The binder covered a surface of bacterial thioredoxin that ran from the tryptophan and cysteine of the active-site loop, across an exposed stretch of backbone, to a neighbouring valine-rich segment. An acidic patch bordered one side.

Target sequence: MATELNKTTFKSEIIDAKANALVDFYAPWCGPCRMMGPIIDSLAAKFPNAKIVKVNIDESPEIAEAYNVSVIPTLVFFKGGEAVNTQVGVVAEAELAKQIQEML

Starting minibinder, 86 residues: QNRDFELGVHVRRLKNGRERAYLSAYGPPDYEVTEEELRRFREELRRYASREDIRVIYENFRRNSRGLFSERSRRAILEIFRELLR

The predicted pose of the binder on its target:
């Protein structure tokens, strides 16, 4: 399963580490986020050398605010610890896999 | 039945006591959002979202919603935001 980050671990694992990462911003009240979750978990298993993580915006509203996440589900790609691409909605696993390979 | 569609406004009380409106949105790229769904969405924004929330959601949706719903529907949603922000 993809790791869930909070304010502290997001800072250390994404920002300070200057990581290349895919972040799934979600909330428990978001129906379509339940469709995205299994896709993210599958990709985390397929790309163990990629940082593929989740952020619960109810638990970590500060992270959502910092990246202007006001529509969910939202996927944000990070390169060198900086947000470089944002997508709203559920994205098919094959399409995300292509994007992950291009990011790495 | 619109099982593969969501366009809903949610108000959450943040840990710091502030309230903030969020949008949960999903629909396939050929989904045509109906007039009734658009009317409900407009009413939800008007009733539950502050003007500042509407602006933040609008900018996020405008920039990042390509491929979400049909292009005609996406434009109709964007026009609702513009109407409310006038």
């Amino acid at each position: 399963m993809a790791t869930e980050l909070n304010k502290t671990t997001f800072k250390s694992e994404i920002i300070d580490a200057k990581a290349n990462a895919l972040v799934d911003f979600y909330a428990p009240w978001c129906g379509p986020c339940r469709m995205m979750g299994p896709i993210i978990d599958s990709l985390a298993a397929k790309f163990p050398n990629a940082k593929i993580v989740k952020v619960n915006i109810d638990e970590s509203p500060e992270i959502a605010e910092a990246y202007n996440v006001s529509v969910i589900p939202t996927l944000v790609f990070f390169k060198g610890g900086e947000a470089v691409n944002t997508q709203v909605g559920v994205v098919a696993e094959a399409e995300l896999a292509k994007q992950i390979q291009e990011m790495l | 039945q619109n099982r593969d569609f969501e366009l809903g406004v949610h108000v959450r009380r943040l840990k710091n006591g502030r309230e903030r409106a969020y949008l949960s949105a999903y629909g396939p790229p050929d989904y045509e959002v109906t007039e009734e769904e658009l009317r409900r969405f407009r009413e939800e924004l008007r009733r539950y979202a502050s003007r500042e929330d509407i602006r933040v959601i609008y900018e996020n949706f405008r920039r990042n919603s390509r491929g979400l719903f049909s292009e005609r529907s996406r434009r109709a949603i964007l026009e609702i935001f513009r109407e409310l922000l006038r």

At the start, binder Leu23 and Ala25 made backbone hydrogen bonds along the target's Ser70–Ile72 loop, while binder His10, Arg12 and Tyr22 gathered around target Trp29. Every mutation was made in the binder, on the best design so far (the incumbent). All structures and outcomes came from structure prediction and its interface score, and none was confirmed by experiment.

## Mutant 1

The combination p.Arg12His, p.Tyr26Arg and p.Leu68Val ranked lower than the starting design. Binder His12 still met target Trp29, but a hydrogen bond replaced the salt bridge to target Asp58. Binder Arg26 kept the tyrosine's partners, and Val68 sat against target Val88. The lost charge pair was a plausible cost, though it was not tested alone.

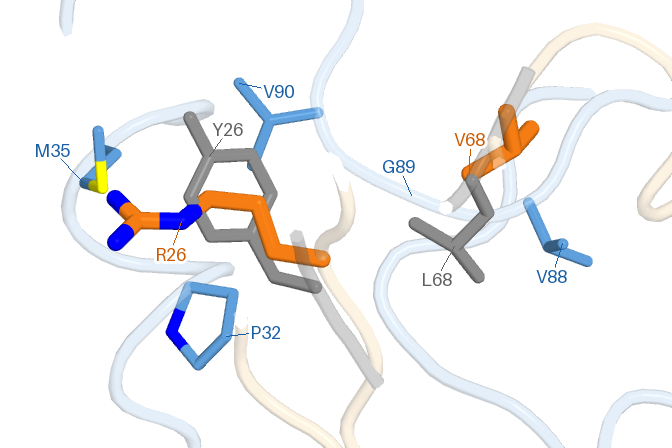
Mutations p.Tyr26Arg and p.Leu68Val near target Pro32, Met35, Val88 and Val90, with old side chains gray, new ones orange and target residues blue. The close-ups each come from a single predicted structure, whose polar contacts are dashed; the text follows the consensus of the predictions, so the two can differ.

## Mutant 2

With p.Ser24Glu, p.Tyr31Gln and p.Asn64His, predicted binding was stronger, and this mutant became the incumbent. Where serine had touched only target Cys30, the longer Glu24 also reached target Pro32 and hydrogen-bonded to the backbone of target Gly31. Binder His64 lost a backbone hydrogen bond to target Val88, and position 31 stayed off the interface. Binder Arg20 also engaged target Glu65 and Val69, so the gain had several possible sources.

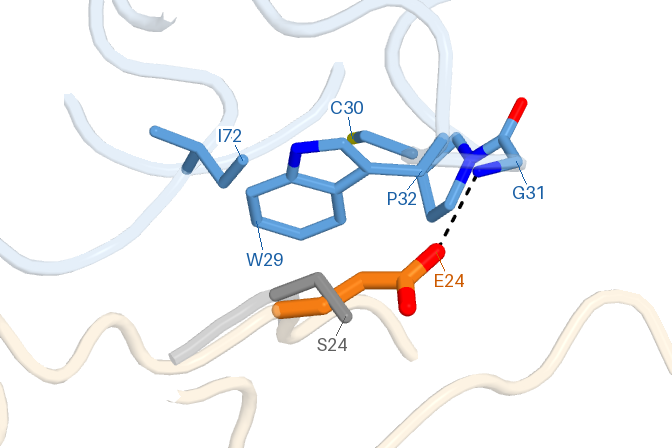
Mutation p.Ser24Glu beside target Cys30, Gly31 and Pro32.

## Mutant 3

The pair p.Arg20Phe and p.Ala25Gly came out far behind in the prediction, and the binder could not be placed reliably. Phenylalanine lacks the side-chain donors available to Arg20 near target Val69, and glycine may have loosened the backbone that paired with target Ile72. Either could have been responsible.

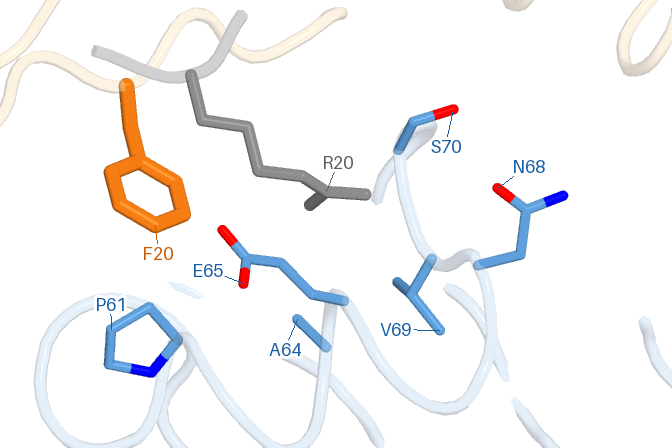
Mutation p.Arg20Phe laid onto the earlier pose, near target Glu65, Val69 and Ser70.

## Mutant 4

On its own, p.Tyr22Lys ranked far worse, leaving no trustworthy model of the complex. Binder Tyr22 had rested against target Trp29, Ile57 and Ser70. A flexible, charged lysine probably could not replace a broad ring on this largely nonpolar patch.

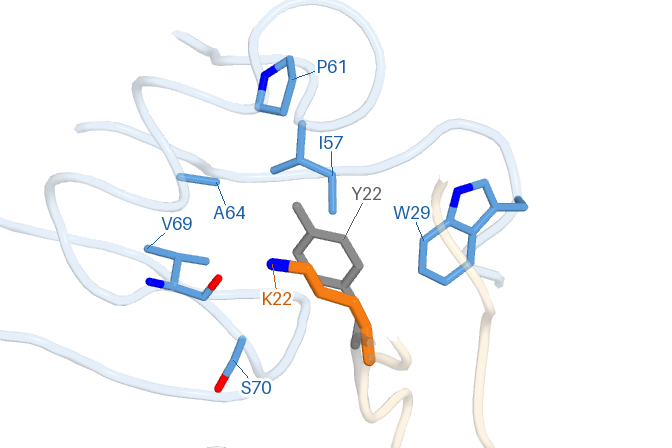
Mutation p.Tyr22Lys laid onto the earlier pose, among target Trp29, Ile57 and Ser70.

## Mutant 5

The single mutation p.Gly27Asp ranked higher and was carried forward. Neither residue touched the target steadily. Elsewhere, binder His64 gained a backbone hydrogen bond to target Val88, and binder Leu68 met target Gln87 and Val91. The benefit appeared indirect, perhaps through a change in the loop's shape or flexibility.

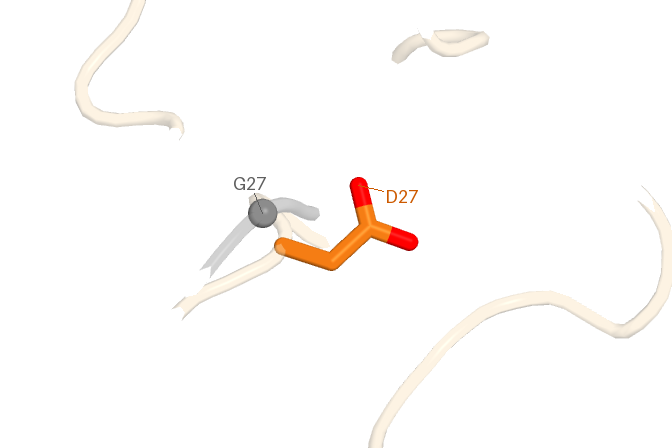
Mutation p.Gly27Asp, with no target residue near enough to draw.

## Mutant 6

Together, p.Glu19Pro, p.Asn60Val and p.Glu79Arg were superior by the score, and all three entered the incumbent. Binder position 60 traded hydrogen bonds with target Asn68 and Ser70 for packing against Ser70, while positions 19 and 79 made no lasting contact. Binder Lys15 gained a salt bridge to target Glu62, and binder His64 met target Ser70 and Val71, although binder Tyr26 left target Met35 and Val90. No single mutation could be credited.

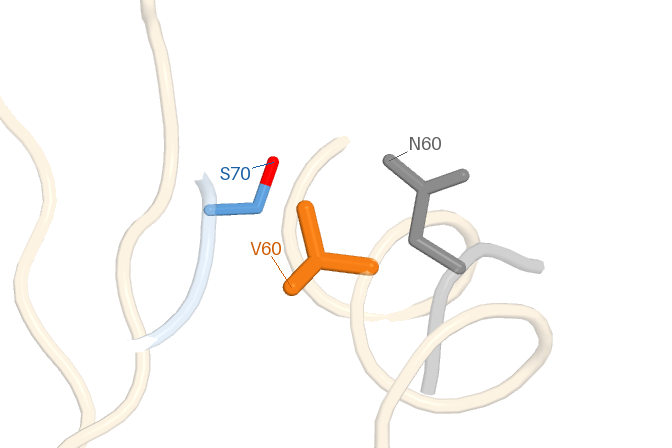
Mutation p.Asn60Val beside target Ser70, with the old binder laid onto the new pose.

## Mutant 7

Predicted binding was much weaker with p.Ala25Leu and p.Leu68Phe. Binder Leu25 kept the backbone bond to target Ile72 and added contacts with target Val71, Val88 and Gly89, but Phe68 lost the leucine's contact with target Val71. Extra bulk at position 25 may have crowded its neighbours, or the ring at 68 may have fitted poorly.

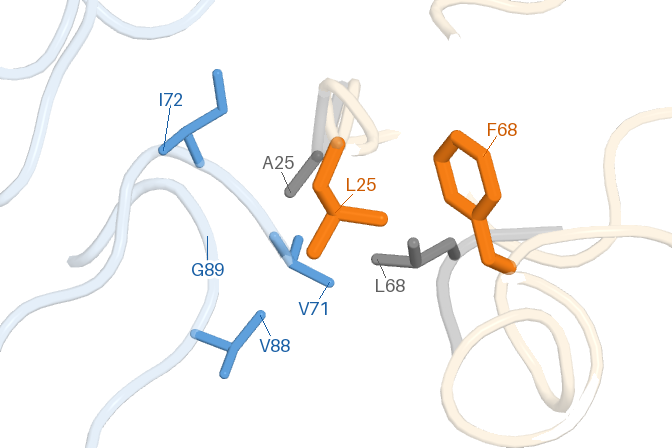
Mutations p.Ala25Leu and p.Leu68Phe near target Val71, Ile72, Val88 and Gly89.

## Mutant 8

Combining p.Lys15Met, p.Leu23Glu and p.Tyr26Phe gave a mutant that ranked far lower, with its placement uncertain. Methionine could not keep the salt bridge to target Glu62, and glutamate put a charge where Leu23 had met nonpolar target Val71. Both seemed likelier costs than removing a hydroxyl near target Pro32.

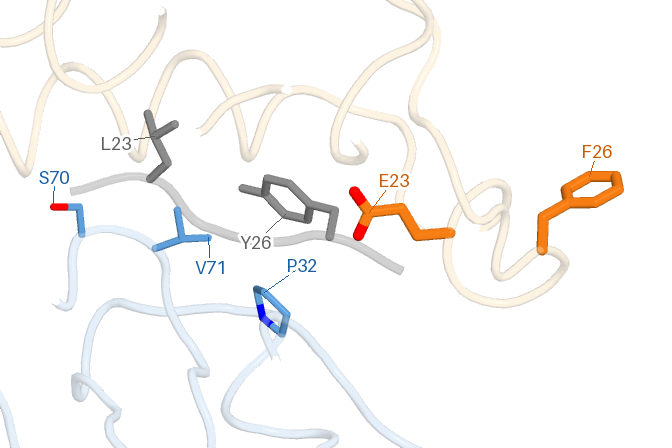
Mutations p.Leu23Glu and p.Tyr26Phe laid onto the earlier pose, near target Pro32, Ser70 and Val71.

## Mutant 9

Tested alone, p.Glu24Ala was inferior by the score. Alanine still touched target Pro32 but lost target Cys30 and the hydrogen bond to target Gly31, and the salt bridge from binder Lys15 also disappeared. A methyl group was probably too small to cover this part of the active-site loop.

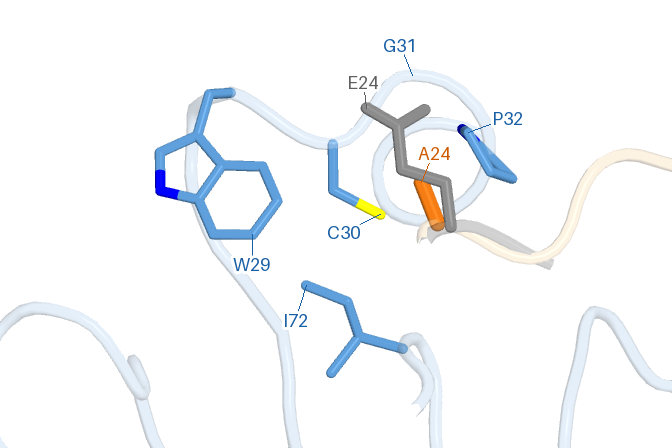
Mutation p.Glu24Ala beside target Cys30, Gly31 and Pro32.

## Mutant 10

The mutant carrying p.Arg12Asp and p.Val60Met ranked far worse and had no dependable binding mode. Charge reversal at binder position 12 would have turned the salt bridge with target Asp58 into repulsion. The longer methionine may also have fitted badly against target Ser70.

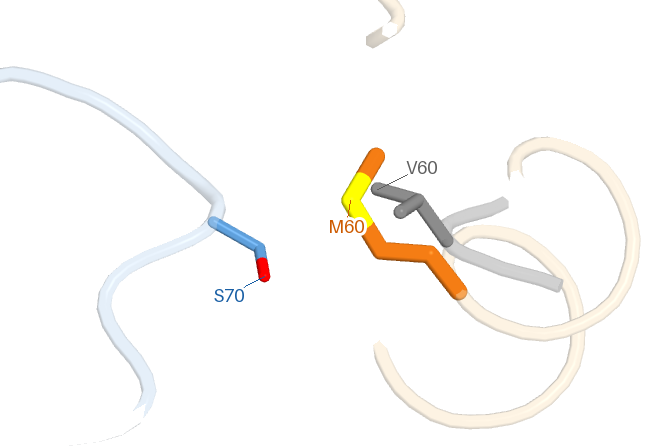
Mutation p.Val60Met laid onto the earlier pose, beside target Ser70.

## Mutant 11

After p.Leu23Phe the ranking was essentially unchanged, so the incumbent stayed. The backbone bonds to target Ser70 and Ile72 survived, while side-chain contact with target Val71 and a few contacts elsewhere were lost. This suggested that backbone pairing mattered more here than the exact hydrophobic side chain.

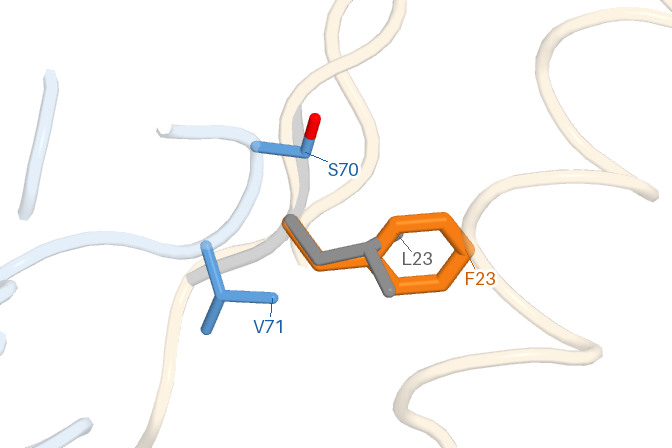
Mutation p.Leu23Phe beside target Ser70 and Val71.

## Mutant 12

The set p.Tyr22Trp, p.Leu23Asn and p.Asp27Glu fell far behind in the prediction, which settled on no convincing complex. Tryptophan may have been too large beside target Trp29 and Ile57, and asparagine too polar for target Val71. Binder Asp27 had only grazed target Met35.

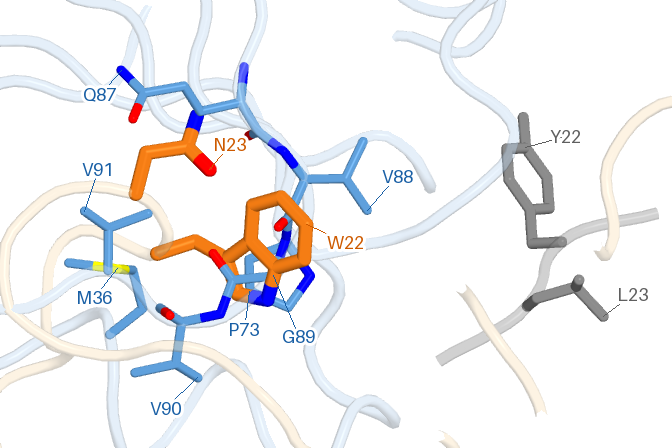
Mutations p.Tyr22Trp and p.Leu23Asn laid onto the earlier pose, with target Met36, Pro73, Val88 and Val90 among the residues drawn.

## Mutant 13

With p.His10Lys, p.Lys15Ser and p.Asp27Trp, predicted binding was weaker. Binder Lys10 stayed against target Trp29, and binder Trp27 reached target Val90. However, the salt bridges from binder position 15 to target Glu62 and from binder Arg12 to target Asp58 vanished, which may have outweighed the new packing.

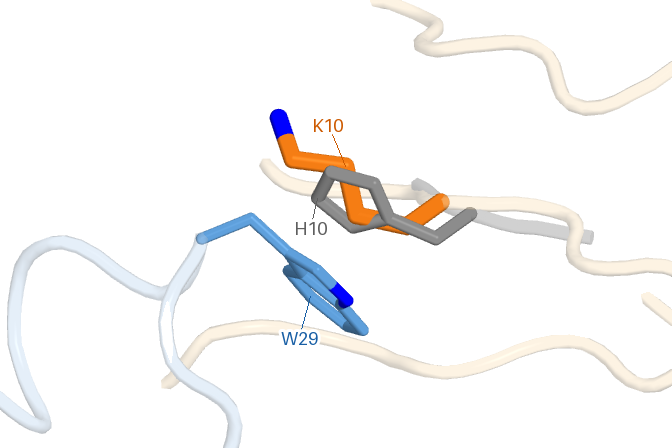
Mutation p.His10Lys beside target Trp29.

## Mutant 14

Introducing p.Arg20Lys, p.Glu24Thr and p.Asp27Leu left the mutant far inferior by the score, and the binder shifted on the target. Lys20 kept a hydrogen bond to target Ser70 but lost arginine's contacts with target Glu65 and Val69. Thr24 met target Trp29, Cys30 and Ile72, giving up Gly31 and Pro32, while binder Leu27 found no steady partner. Binder Val60 and His64 also left target Ser70, so the cause could not be narrowed down.

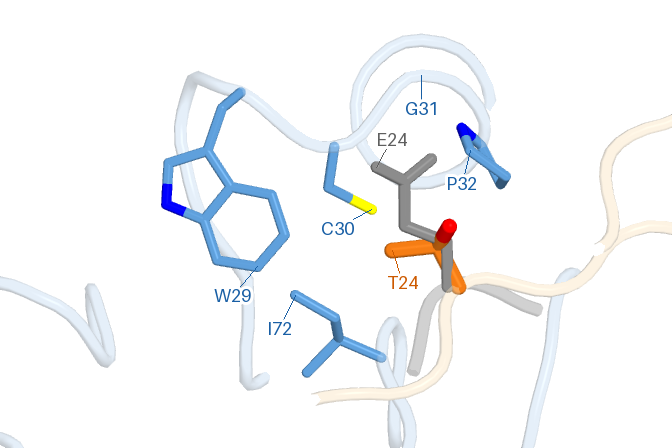
Mutation p.Glu24Thr among target Trp29, Cys30, Pro32 and Ile72.

## Mutant 15

The pair p.Glu24Val and p.Tyr26Pro came out ahead in the prediction and became the incumbent. Val24 gave up the hydrogen bond to target Gly31 but added target Trp29 to its contacts with Cys30 and Pro32. Binder Pro26 lost the tyrosine's contact with target Pro32. Valine plausibly suited both the binder strand and this nonpolar surface, and proline may have stiffened the loop, but their effects were not separated.

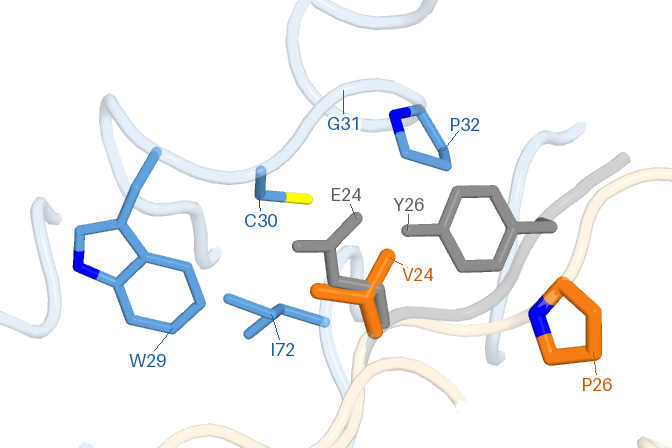
Mutations p.Glu24Val and p.Tyr26Pro near target Trp29, Cys30 and Pro32.

## Mutant 16

The combination p.Arg12Gln, p.Leu23Phe and p.Val24Phe ranked far lower. Gln12 replaced the salt bridge with hydrogen bonds to target Ile57 and Asp58. Phe23 again lost target Val71, and Phe24 added target Ile72. Since p.Leu23Phe had been neutral in an earlier background, the lost charge or the bulk at position 24 was the likelier cause.

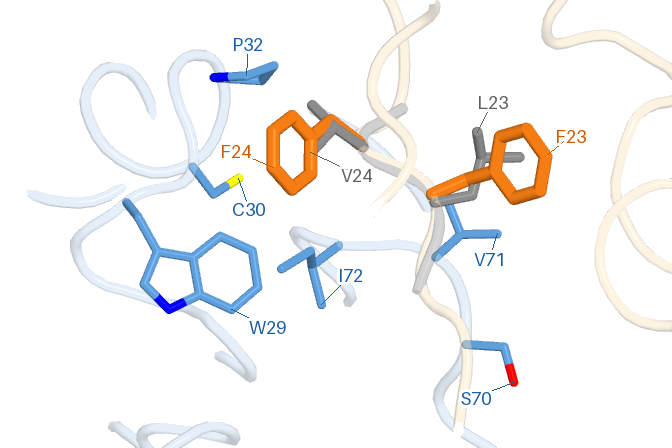
Mutations p.Val24Phe and p.Leu23Phe near target Trp29, Pro32, Val71 and Ile72.

## The final design

Mutant 15 was the best overall and ranked far better than the start. It carried p.Glu19Pro, p.Ser24Val, p.Tyr26Pro, p.Gly27Asp, p.Tyr31Gln, p.Asn60Val, p.Asn64His and p.Glu79Arg, and its interface was predicted with confidence.

Final sequence: QNRDFELGVHVRRLKNGRPRAYLVAPDPPDQEVTEEELRRFREELRRYASREDIRVIYEVFRRHSRGLFSERSRRAILRIFRELLR

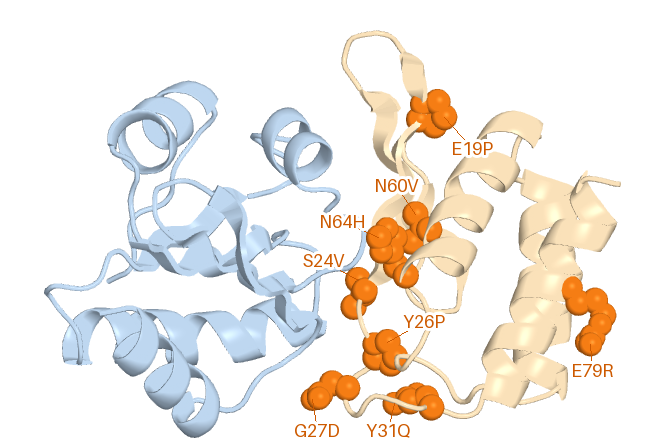
The final complex, with the target pale blue, the binder pale orange and side chains that differ from the start as orange spheres.

## What the predictions favored

The predictions favored backbone pairing of binder positions 23 and 25 with the target's Ser70–Ile72 loop, with a hydrophobic residue at 23 and alanine at 25. Around target Trp29, they favored tyrosine at binder position 22 and a medium-sized side chain at 24, best as valine alongside Pro26. At the acidic edge, the best design kept binder Arg12 against target Asp58 and binder Arg18 and Arg20 against target Glu65. Binder Val60 and His64 covered target Ser70 and Val71, and aspartate was preferred to glycine at binder position 27.

The clearest things to avoid in the binder were lysine at 22 and alanine at 24, each tested alone. Combined mutants argued more tentatively against replacing Arg12 or Arg20, placing polar residues at 23, or adding bulk at 24 or 25, even where a larger side chain touched more of the target.